A nanobody against the flagellar secretion chaperone FliS

This site on Entomospira FliS asks a binder to cover exposed tyrosine, valine and leucine side chains while also satisfying the serines, amides and charged groups around them. The surface is mostly helical, and covering its nonpolar part risks burying a polar neighbour without a partner. All structures and outcomes here were computed, so statements about binding are predictions rather than measurements.

Target sequence: MIQNGGYSAYKNTKVMTASQAKLIVMLYAEVIRQINIALELMKKEDIVTQYAAINNALNKALDIVGELTASLDFEKGGDIARNLFSVYSYFTREINEANLTKKPQQLPEVLSLLMSLSEAWKAIDANKPDPSRSLNIAG

Starting nanobody: QVQLQESGGGLVQPGGSLRLSCAASGFISSITQMRWYRQAPGEEREFVAFILWDSGVTNYADSVKGRFTISRDNGKNTLYLQMNSLKPEDTAVYFCVARLESFSNSWGQGTQVTVSS

Folding the sequences together gives this model.
Amino acid sequence: MIQNGGYSAYKNTKVMTASQAKLIVMLYAEVIRQINIALELMKKEDIVTQYAAINNALNKALDIVGELTASLDFEKGGDIARNLFSVYSYFTREINEANLTKKPQQLPEVLSLLMSLSEAWKAIDANKPDPSRSLNIAG
Amino acid sequence: QVQLQESGGGLVQPGGSLRLSCAASGFISSITQMRWYRQAPGEEREFVAFILWDSGVTNYADSVKGRFTISRDNGKNTLYLQMNSLKPEDTAVYFCVARLESFSNSWGQGTQVTVSS
């Protein structure tokens, strides 16, 4: 899903591609952290007392996913940007549903894909560019 | 309403391959994602793989990465799971699941996969 073209999937930045990948990995880590907070709170027996904290964690995750989505450049990013949009749309829909129901829903699967994408971005940051290897299939 | 019918399960030797199919019918335009889960006797259900229906983006459980491939046909109404390098721990009932726009899930009946000498 992500490769040397990953830089072009996002709108202009004055930082180098490696710096953009580090920022994306940091944002993913925070989404993962907030989702994990919500999942732990959902395990508590008196979950109703946790609704506000669950809502806070998942809204923080949604804010970050929203910024990632809004930052996509479909003209320069091509198929990579379209695939990331599909993935981020999936995240947004499932995080909202988990928050509405106060149940995990597909949040474990969301976490799994977030981690796979984070590893793909880290590979770009490790300065091992692979010319045009397909990143359309995560995992 | 979406109905799912799995097929392709069976008995296979370790190291062998098997291809599961899941035929979707009904209001298939409402499908947003399809998944495979599996459940061994006495164990909790385990995620195997999913595919996003609009983009074709996939993801896999760590235990099957590199061995299993989820895919769909060009008509977009049949889901596949190609299972290679099968191990005894892959023995389970495999379920196909469709996630709908309504956030409900439609489940197939399951198909048994047994990996044994």

Numbering is sequential along each chain, not an antibody scheme. Every substitution was in the nanobody, and each trial was made from and compared with the reference, the best design up to that point.

Trial 1. Leu52→Ile/Val57→Thr changed CDR2, where Leu52 lay against target Val87 and Tyr90, and Val57 against Asn83 and Val87. The variant was predicted to fall far short of the reference. No reliable pose emerged. Altered branching and a new hydroxyl may have spoiled the nonpolar cover over target Val87.

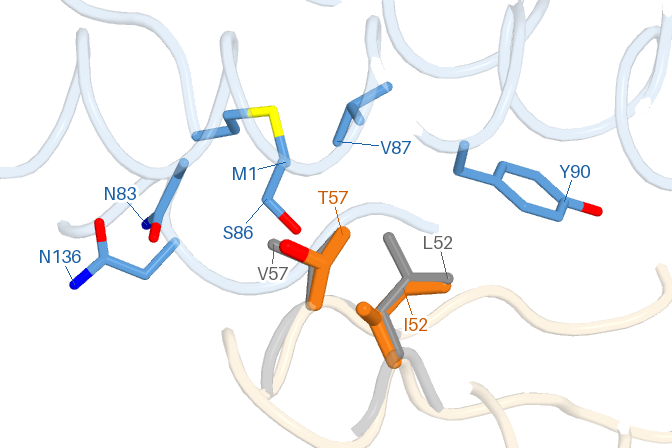
Leu52→Ile/Val57→Thr overlaid on the reference pose near target Asn83, Val87 and Tyr90, with old side chains gray, new ones orange and target residues blue. Dashes in these pictures mark polar contacts in a single prediction; the description keeps to bonds found in a majority of the models.

Trial 2. Asp54→Arg/Asn59→Ser replaced polar CDR2 residues. Asp54 hydrogen-bonded to target Ser86, while Asn59 bonded to Ser112 and Ser116 and touched Leu113. The modelled interaction was greatly weakened, and the binder's placement was uncertain. Serine may have been too short to bridge the target serines, and arginine cannot accept hydrogen bonds as aspartate does.

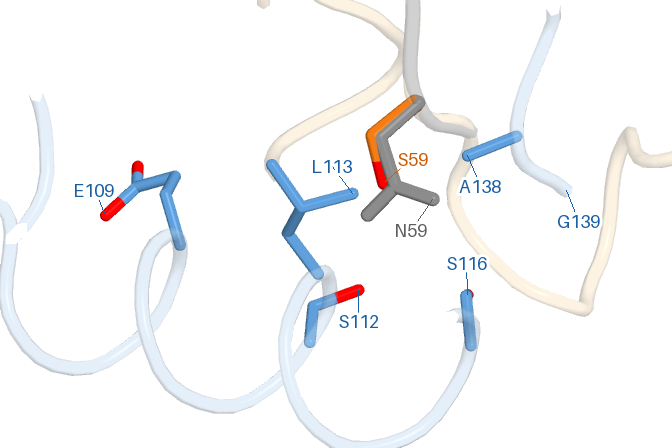
Asn59→Ser overlaid on the reference pose near target Ser112, Leu113 and Ser116.

Trial 3. Thr58→Val/Asn59→Ile altered the same asparagine and its neighbour, which only grazed target Leu113, Ile137 and Ala138. The predicted interface became weaker. Val58 brushed target Asn136, and Ile59 packed against Val87, Leu113 and Leu117. The serine bonds at position 59 disappeared, as did those from binder Gln33 to target Gln106 and binder Asp54 to target Ser86. New packing apparently did not repay the lost hydrogen bonds.

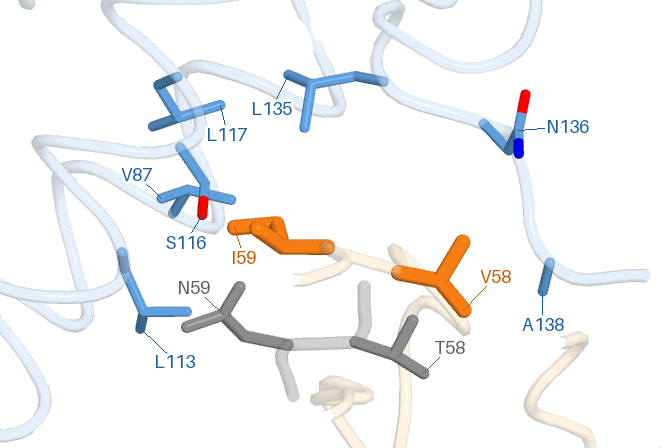
Thr58→Val/Asn59→Ile with target Val87, Leu113, Ser116, Leu117 and Asn136.

Trial 4. Arg35→Thr/Leu52→Val shortened CDR1 Arg35, which rested on target Gln106, and the leucine covering Val87 and Tyr90. The computed verdict was sharply reduced binding. With no dependable pose, lost reach at either position was only a plausible explanation.

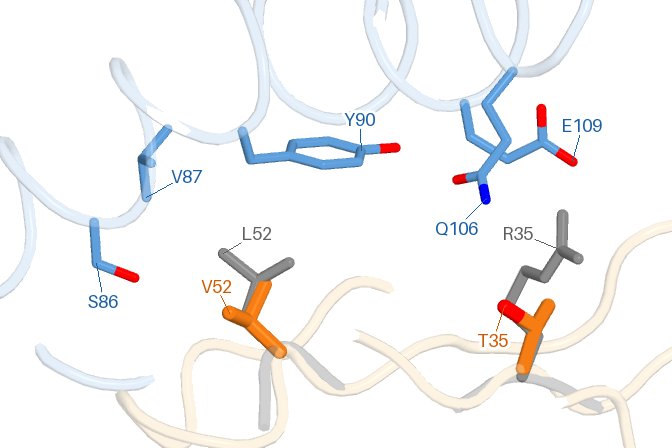
Arg35→Thr/Leu52→Val overlaid on the reference pose near target Val87, Tyr90 and Gln106.

Trial 5. Ser55→Gly/Thr58→Pro removed a hydroxyl bonded to target Ser86 and replaced the lightly engaged Thr58. Predicted binding greatly underperformed the reference, and the complex was poorly defined. Glycine loosens a backbone and proline restricts it, so CDR2 may have changed shape.

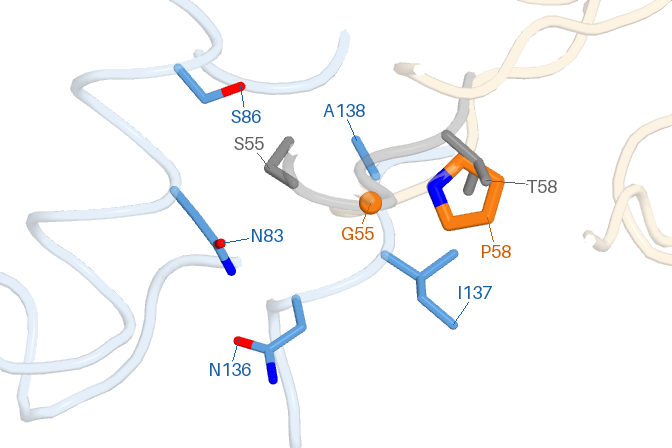
Ser55→Gly/Thr58→Pro overlaid on the reference pose near target Ser86, Ile137 and Ala138.

Trial 6. Gln33→Val/Phe103→Asn replaced a CDR1 residue hydrogen-bonded to target Tyr90 and Gln106, and a CDR3 ring lying across Arg93, Glu94 and Glu97. The interaction was predicted to be much weaker. Val33 packed against Tyr90, while Asn103 contacted only Glu97, with a hydrogen bond. Binder Arg35 gained a salt bridge to target Glu94, but binder Asn59 and Arg99 lost their bonds to target Ser116 and Gln105. A small amide may have been a poor substitute for the ring's broad cover.

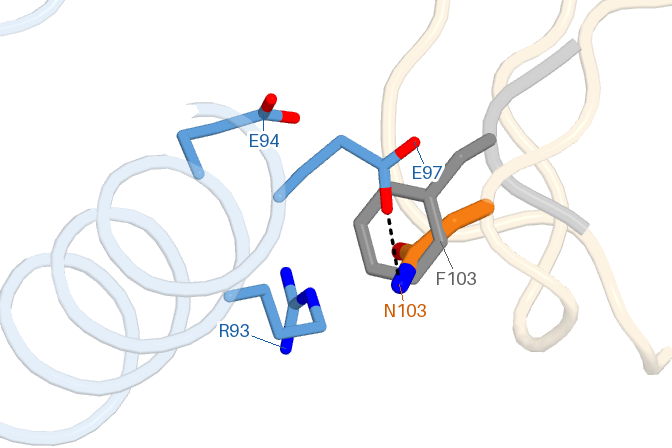
Phe103→Asn with target Arg93, Glu94 and Glu97.

Trial 7. Leu52→Ile/Phe103→Trp reshaped the side chain over target Val87 and Tyr90 and enlarged the ring over Arg93, Glu94 and Glu97. The modelled interface became far weaker, with no trustworthy pose. Both residues stayed hydrophobic, suggesting that shape mattered at one or both positions.

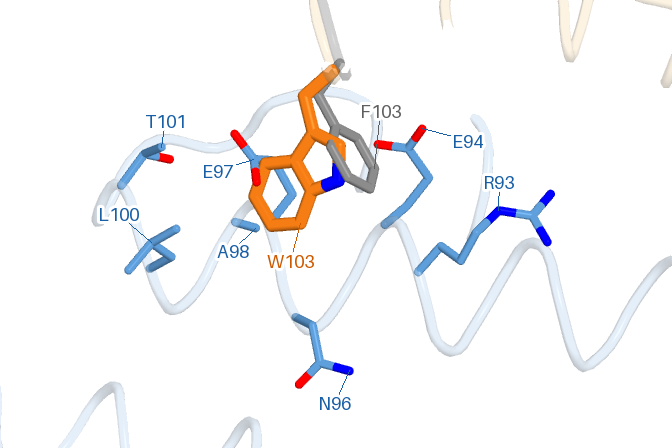
Phe103→Trp overlaid on the reference pose near target Arg93, Glu94 and Glu97.

Trial 8. Ser55→Arg/Arg99→Pro replaced a partner of target Ser86 and the CDR3 arginine that formed a salt bridge with Glu94 and a hydrogen bond with Gln105. The predicted verdict was greatly reduced binding. The pose was unresolved, but proline could supply neither of those side-chain interactions, and arginine may have crowded CDR2.

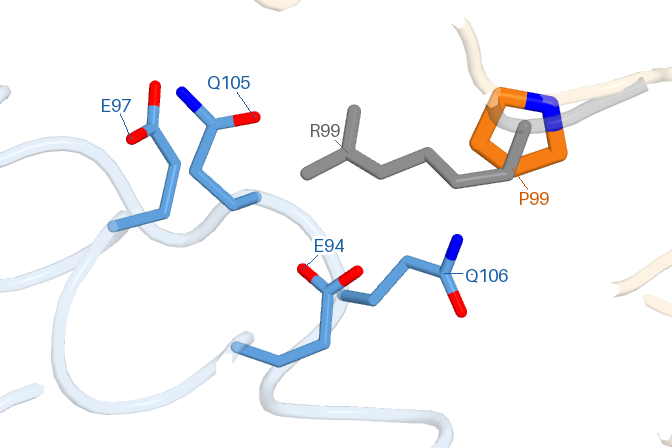
Arg99→Pro overlaid on the reference pose near target Glu94 and Gln105.

Trial 9. Asp54→Glu/Ser55→Asp changed both residues hydrogen-bonded to target Ser86. The variant's computed binding fell well below the reference, and no convincing arrangement was found. The longer acid may have missed the bonding geometry, or the adjacent carboxylates may have repelled each other.

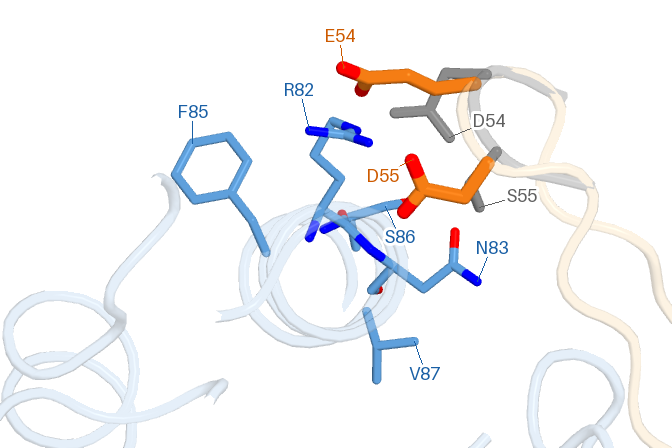
Asp54→Glu/Ser55→Asp overlaid on the reference pose near target Asn83 and Ser86.

Trial 10. Phe50→Val/Thr58→Asp replaced the CDR2 ring touching target Tyr90, Glu109 and Leu113 and put a charge at peripheral position 58. The predicted interaction was severely weakened. Placement was unreliable, although valine would be expected to leave a gap in the middle of the interface.

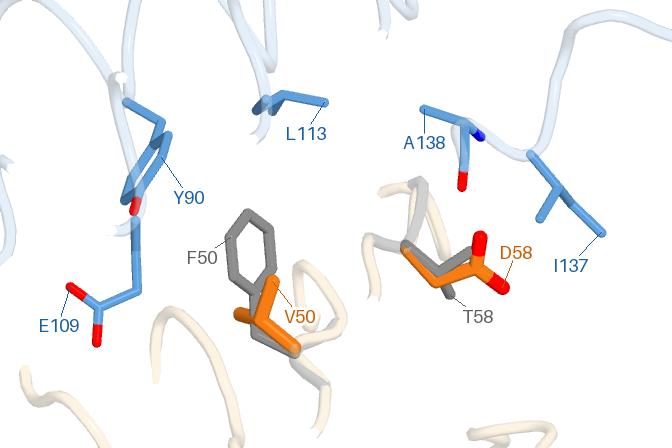
Phe50→Val/Thr58→Asp overlaid on the reference pose near target Tyr90, Glu109, Leu113 and Ile137.

Trial 11. Phe50→Val/Phe103→Trp shrank that central side chain and enlarged the ring on target Arg93, Glu94 and Glu97. The computed interface became much weaker, without a settled pose. The rings served different patches, so bulk at one was unlikely to replace bulk at the other.

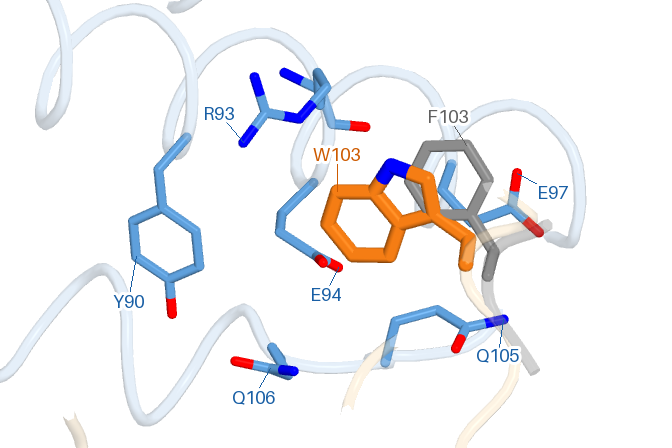
Phe103→Trp overlaid on the reference pose near target Tyr90, Arg93, Glu94 and Glu97.

Trial 12. Gln33→Val/Asn105→Asp replaced the glutamine bonded to target Tyr90 and Gln106, and a CDR3 residue without steady target contact. The verdict was improved predicted binding, and this became the reference. Val33 packed against Tyr90 and Asp105 grazed Gln106. Binder Arg35 gained a salt bridge to target Glu109, while binder Phe103 lost contact with Glu94. The packing and salt bridge may explain the gain, though neither substitution was isolated. Val33's presence here pointed toward Asn103 as the liability in trial 6.

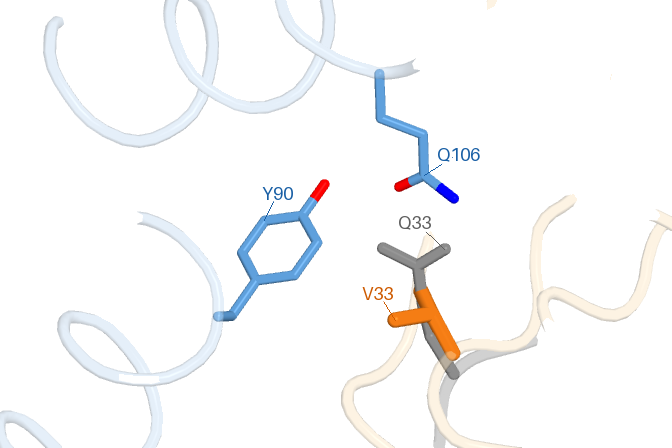
Gln33→Val with target Tyr90 and Gln106.

Trial 13. Phe50→Arg/Phe103→Trp changed the ring on target Tyr90, Glu109 and Leu113 and the ring now on Arg93 and Glu97. Modelled binding badly underperformed the reference, and no credible pose formed. Although Glu109 was nearby, burying a charge beside Tyr90 and Leu113 may have been costly.

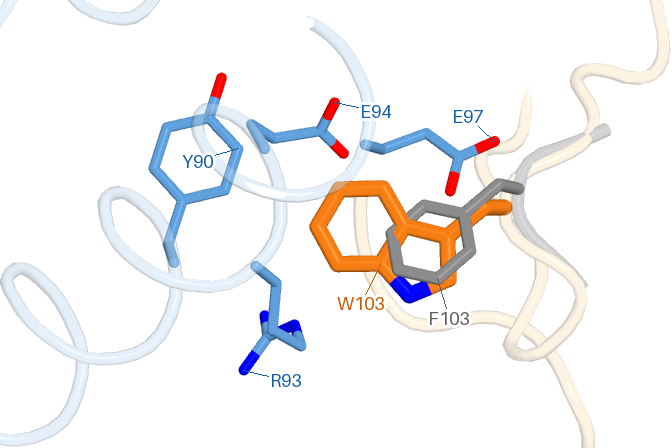
Phe103→Trp overlaid on the reference pose near target Arg93, Glu94 and Glu97.

Trial 14. Ser55→Val/Phe103→Tyr removed a hydroxyl bonded to target Ser86 and added one to the ring on Arg93 and Glu97. The interaction was predicted to weaken greatly. Val55 merely packed against Ser86, while Tyr103 bonded to Glu94 and touched Glu97 but left Arg93. Binder Arg35 gained a salt bridge to target Glu94, and binder Asn59 lost its bond to target Ser116. The new glutamate contacts apparently did not offset the losses.

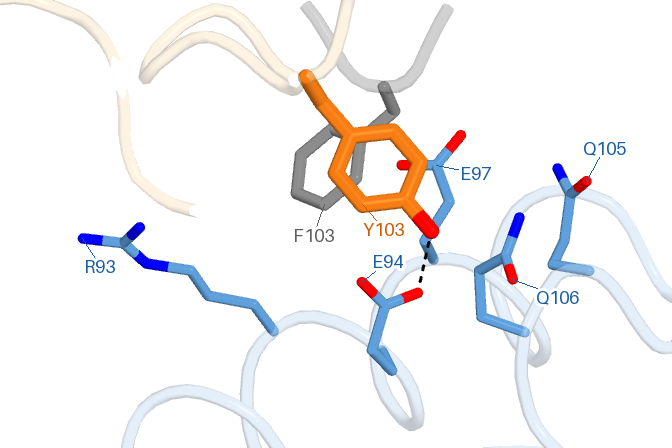
Phe103→Tyr with target Arg93, Glu94 and Glu97.

Trial 15. Phe103→Gly/Asp105→Asn removed the ring on target Arg93 and Glu97 and reverted the residue grazing Gln106. The predicted interface became far weaker, and its geometry was uncertain. Lost packing and a more flexible CDR3 were likely contributors, with the reversion's share unknown.

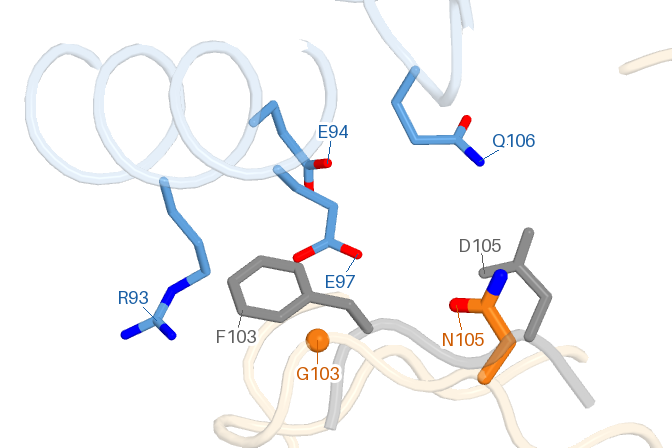
Phe103→Gly/Asp105→Asn with target Arg93, Glu94, Glu97 and Gln106.

Trial 16. Trp53→Met/Ser102→Asp changed CDR2 and CDR3 residues that had no steady contact with the target. The computed verdict was improved binding, and the variant became the reference. Neither new side chain made steady contact either, so direct contacts did not explain the gain. An effect on loop shape was possible.

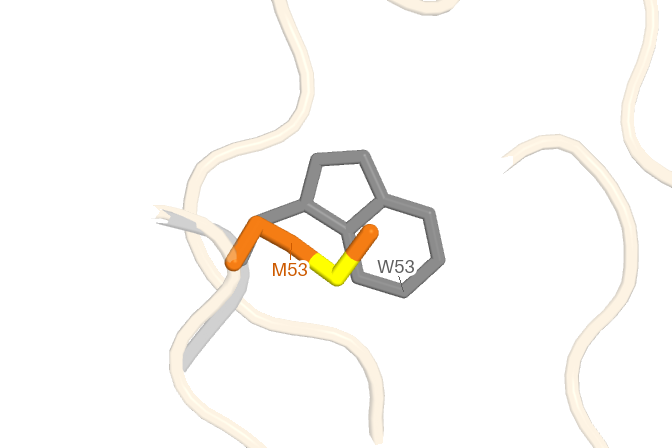
Trp53→Met, with no target residue close enough to be drawn.

Trial 17. Val57→Ile/Phe103→Gly enlarged the side chain on target Asn83 and Val87 and removed the ring, which in this reference again spanned Arg93, Glu94 and Glu97. Predicted binding underperformed the reference. Ile57 kept valine's contacts and added target Leu135 and Ile137, but Gly103 only brushed Glu97. Binder Arg35 and Tyr37 lost their polar links to target Glu109, and binder Asn59 its bond to target Ser116. Removing the ring may have loosened the wider interface.

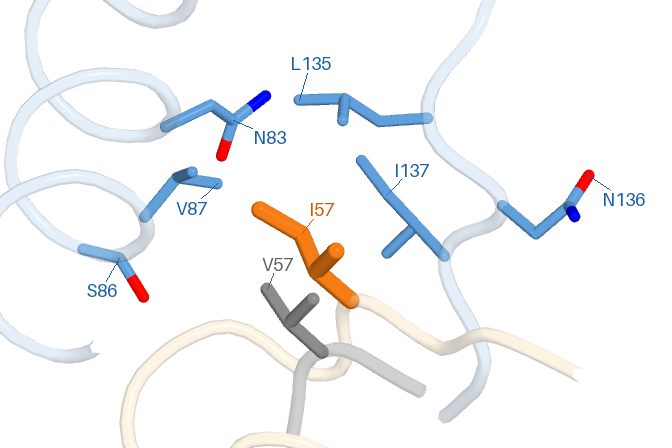
Val57→Ile with target Asn83, Val87, Leu135 and Ile137.

Trial 18. Phe50→Tyr/Ser55→Gly added a hydroxyl to the ring on target Tyr90, Glu109 and Leu113 and removed the one bonded to Ser86. The modelled interaction was greatly weakened, with no reliable pose. Crowding at the centre or loss of the serine bond could each have been responsible.

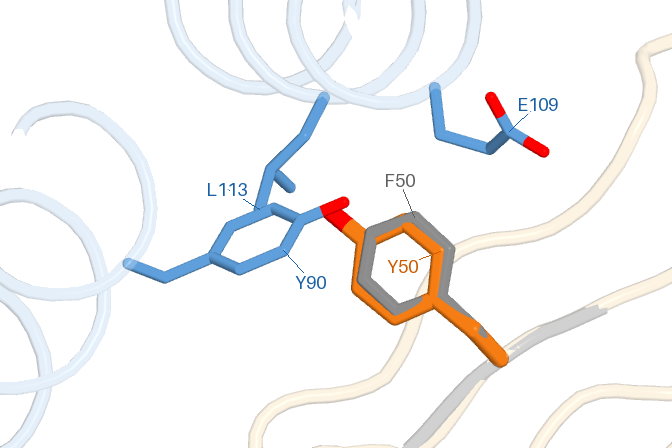
Phe50→Tyr overlaid on the reference pose near target Tyr90, Glu109 and Leu113.

The best design came from trial 16 and carried Gln33→Val/Trp53→Met/Ser102→Asp/Asn105→Asp. It was predicted to bind far better than the start, with a confidently modelled interface.

Final nanobody: QVQLQESGGGLVQPGGSLRLSCAASGFISSITVMRWYRQAPGEEREFVAFILMDSGVTNYADSVKGRFTISRDNGKNTLYLQMNSLKPEDTAVYFCVARLEDFSDSWGQGTQVTVSS

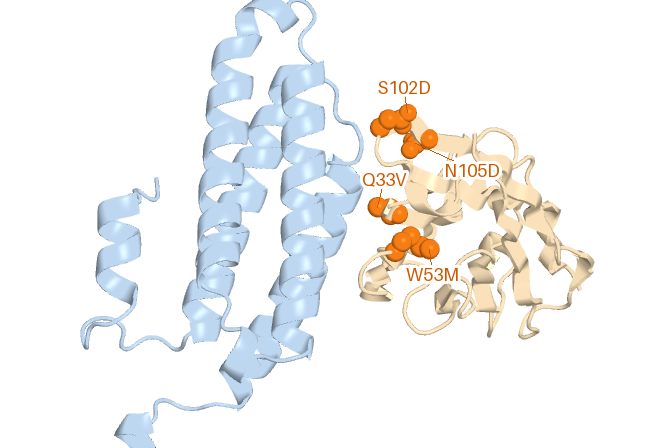
The final complex, with the target pale blue, the nanobody pale orange and side chains differing from the start as orange spheres.

Substitutions always came in pairs, so preferences at single positions remained inferences. The predictions favored a nonpolar centre, with binder Val33, Phe50, Leu52 and Val57 covering target Val87, Tyr90 and Leu113, and binder Phe103 lying across target Arg93, Glu94 and Glu97. Around this they favored short polar partners for the target serines: binder Asp54 and Ser55 for Ser86, and Asn59 for Ser112 and Ser116. Target Glu94 was paired with binder Arg99, and target Glu109 with binder Arg35 and the framework residues Tyr37 and Phe47.

The predictions argued against resizing or adding polarity to either Phe50 or Phe103, reshaping Leu52, trading the serine hydrogen bonds for packing, and placing proline at 58 or 99. They favored keeping these contacts intact while varying position 33 and the little-engaged loop positions 53, 102 and 105.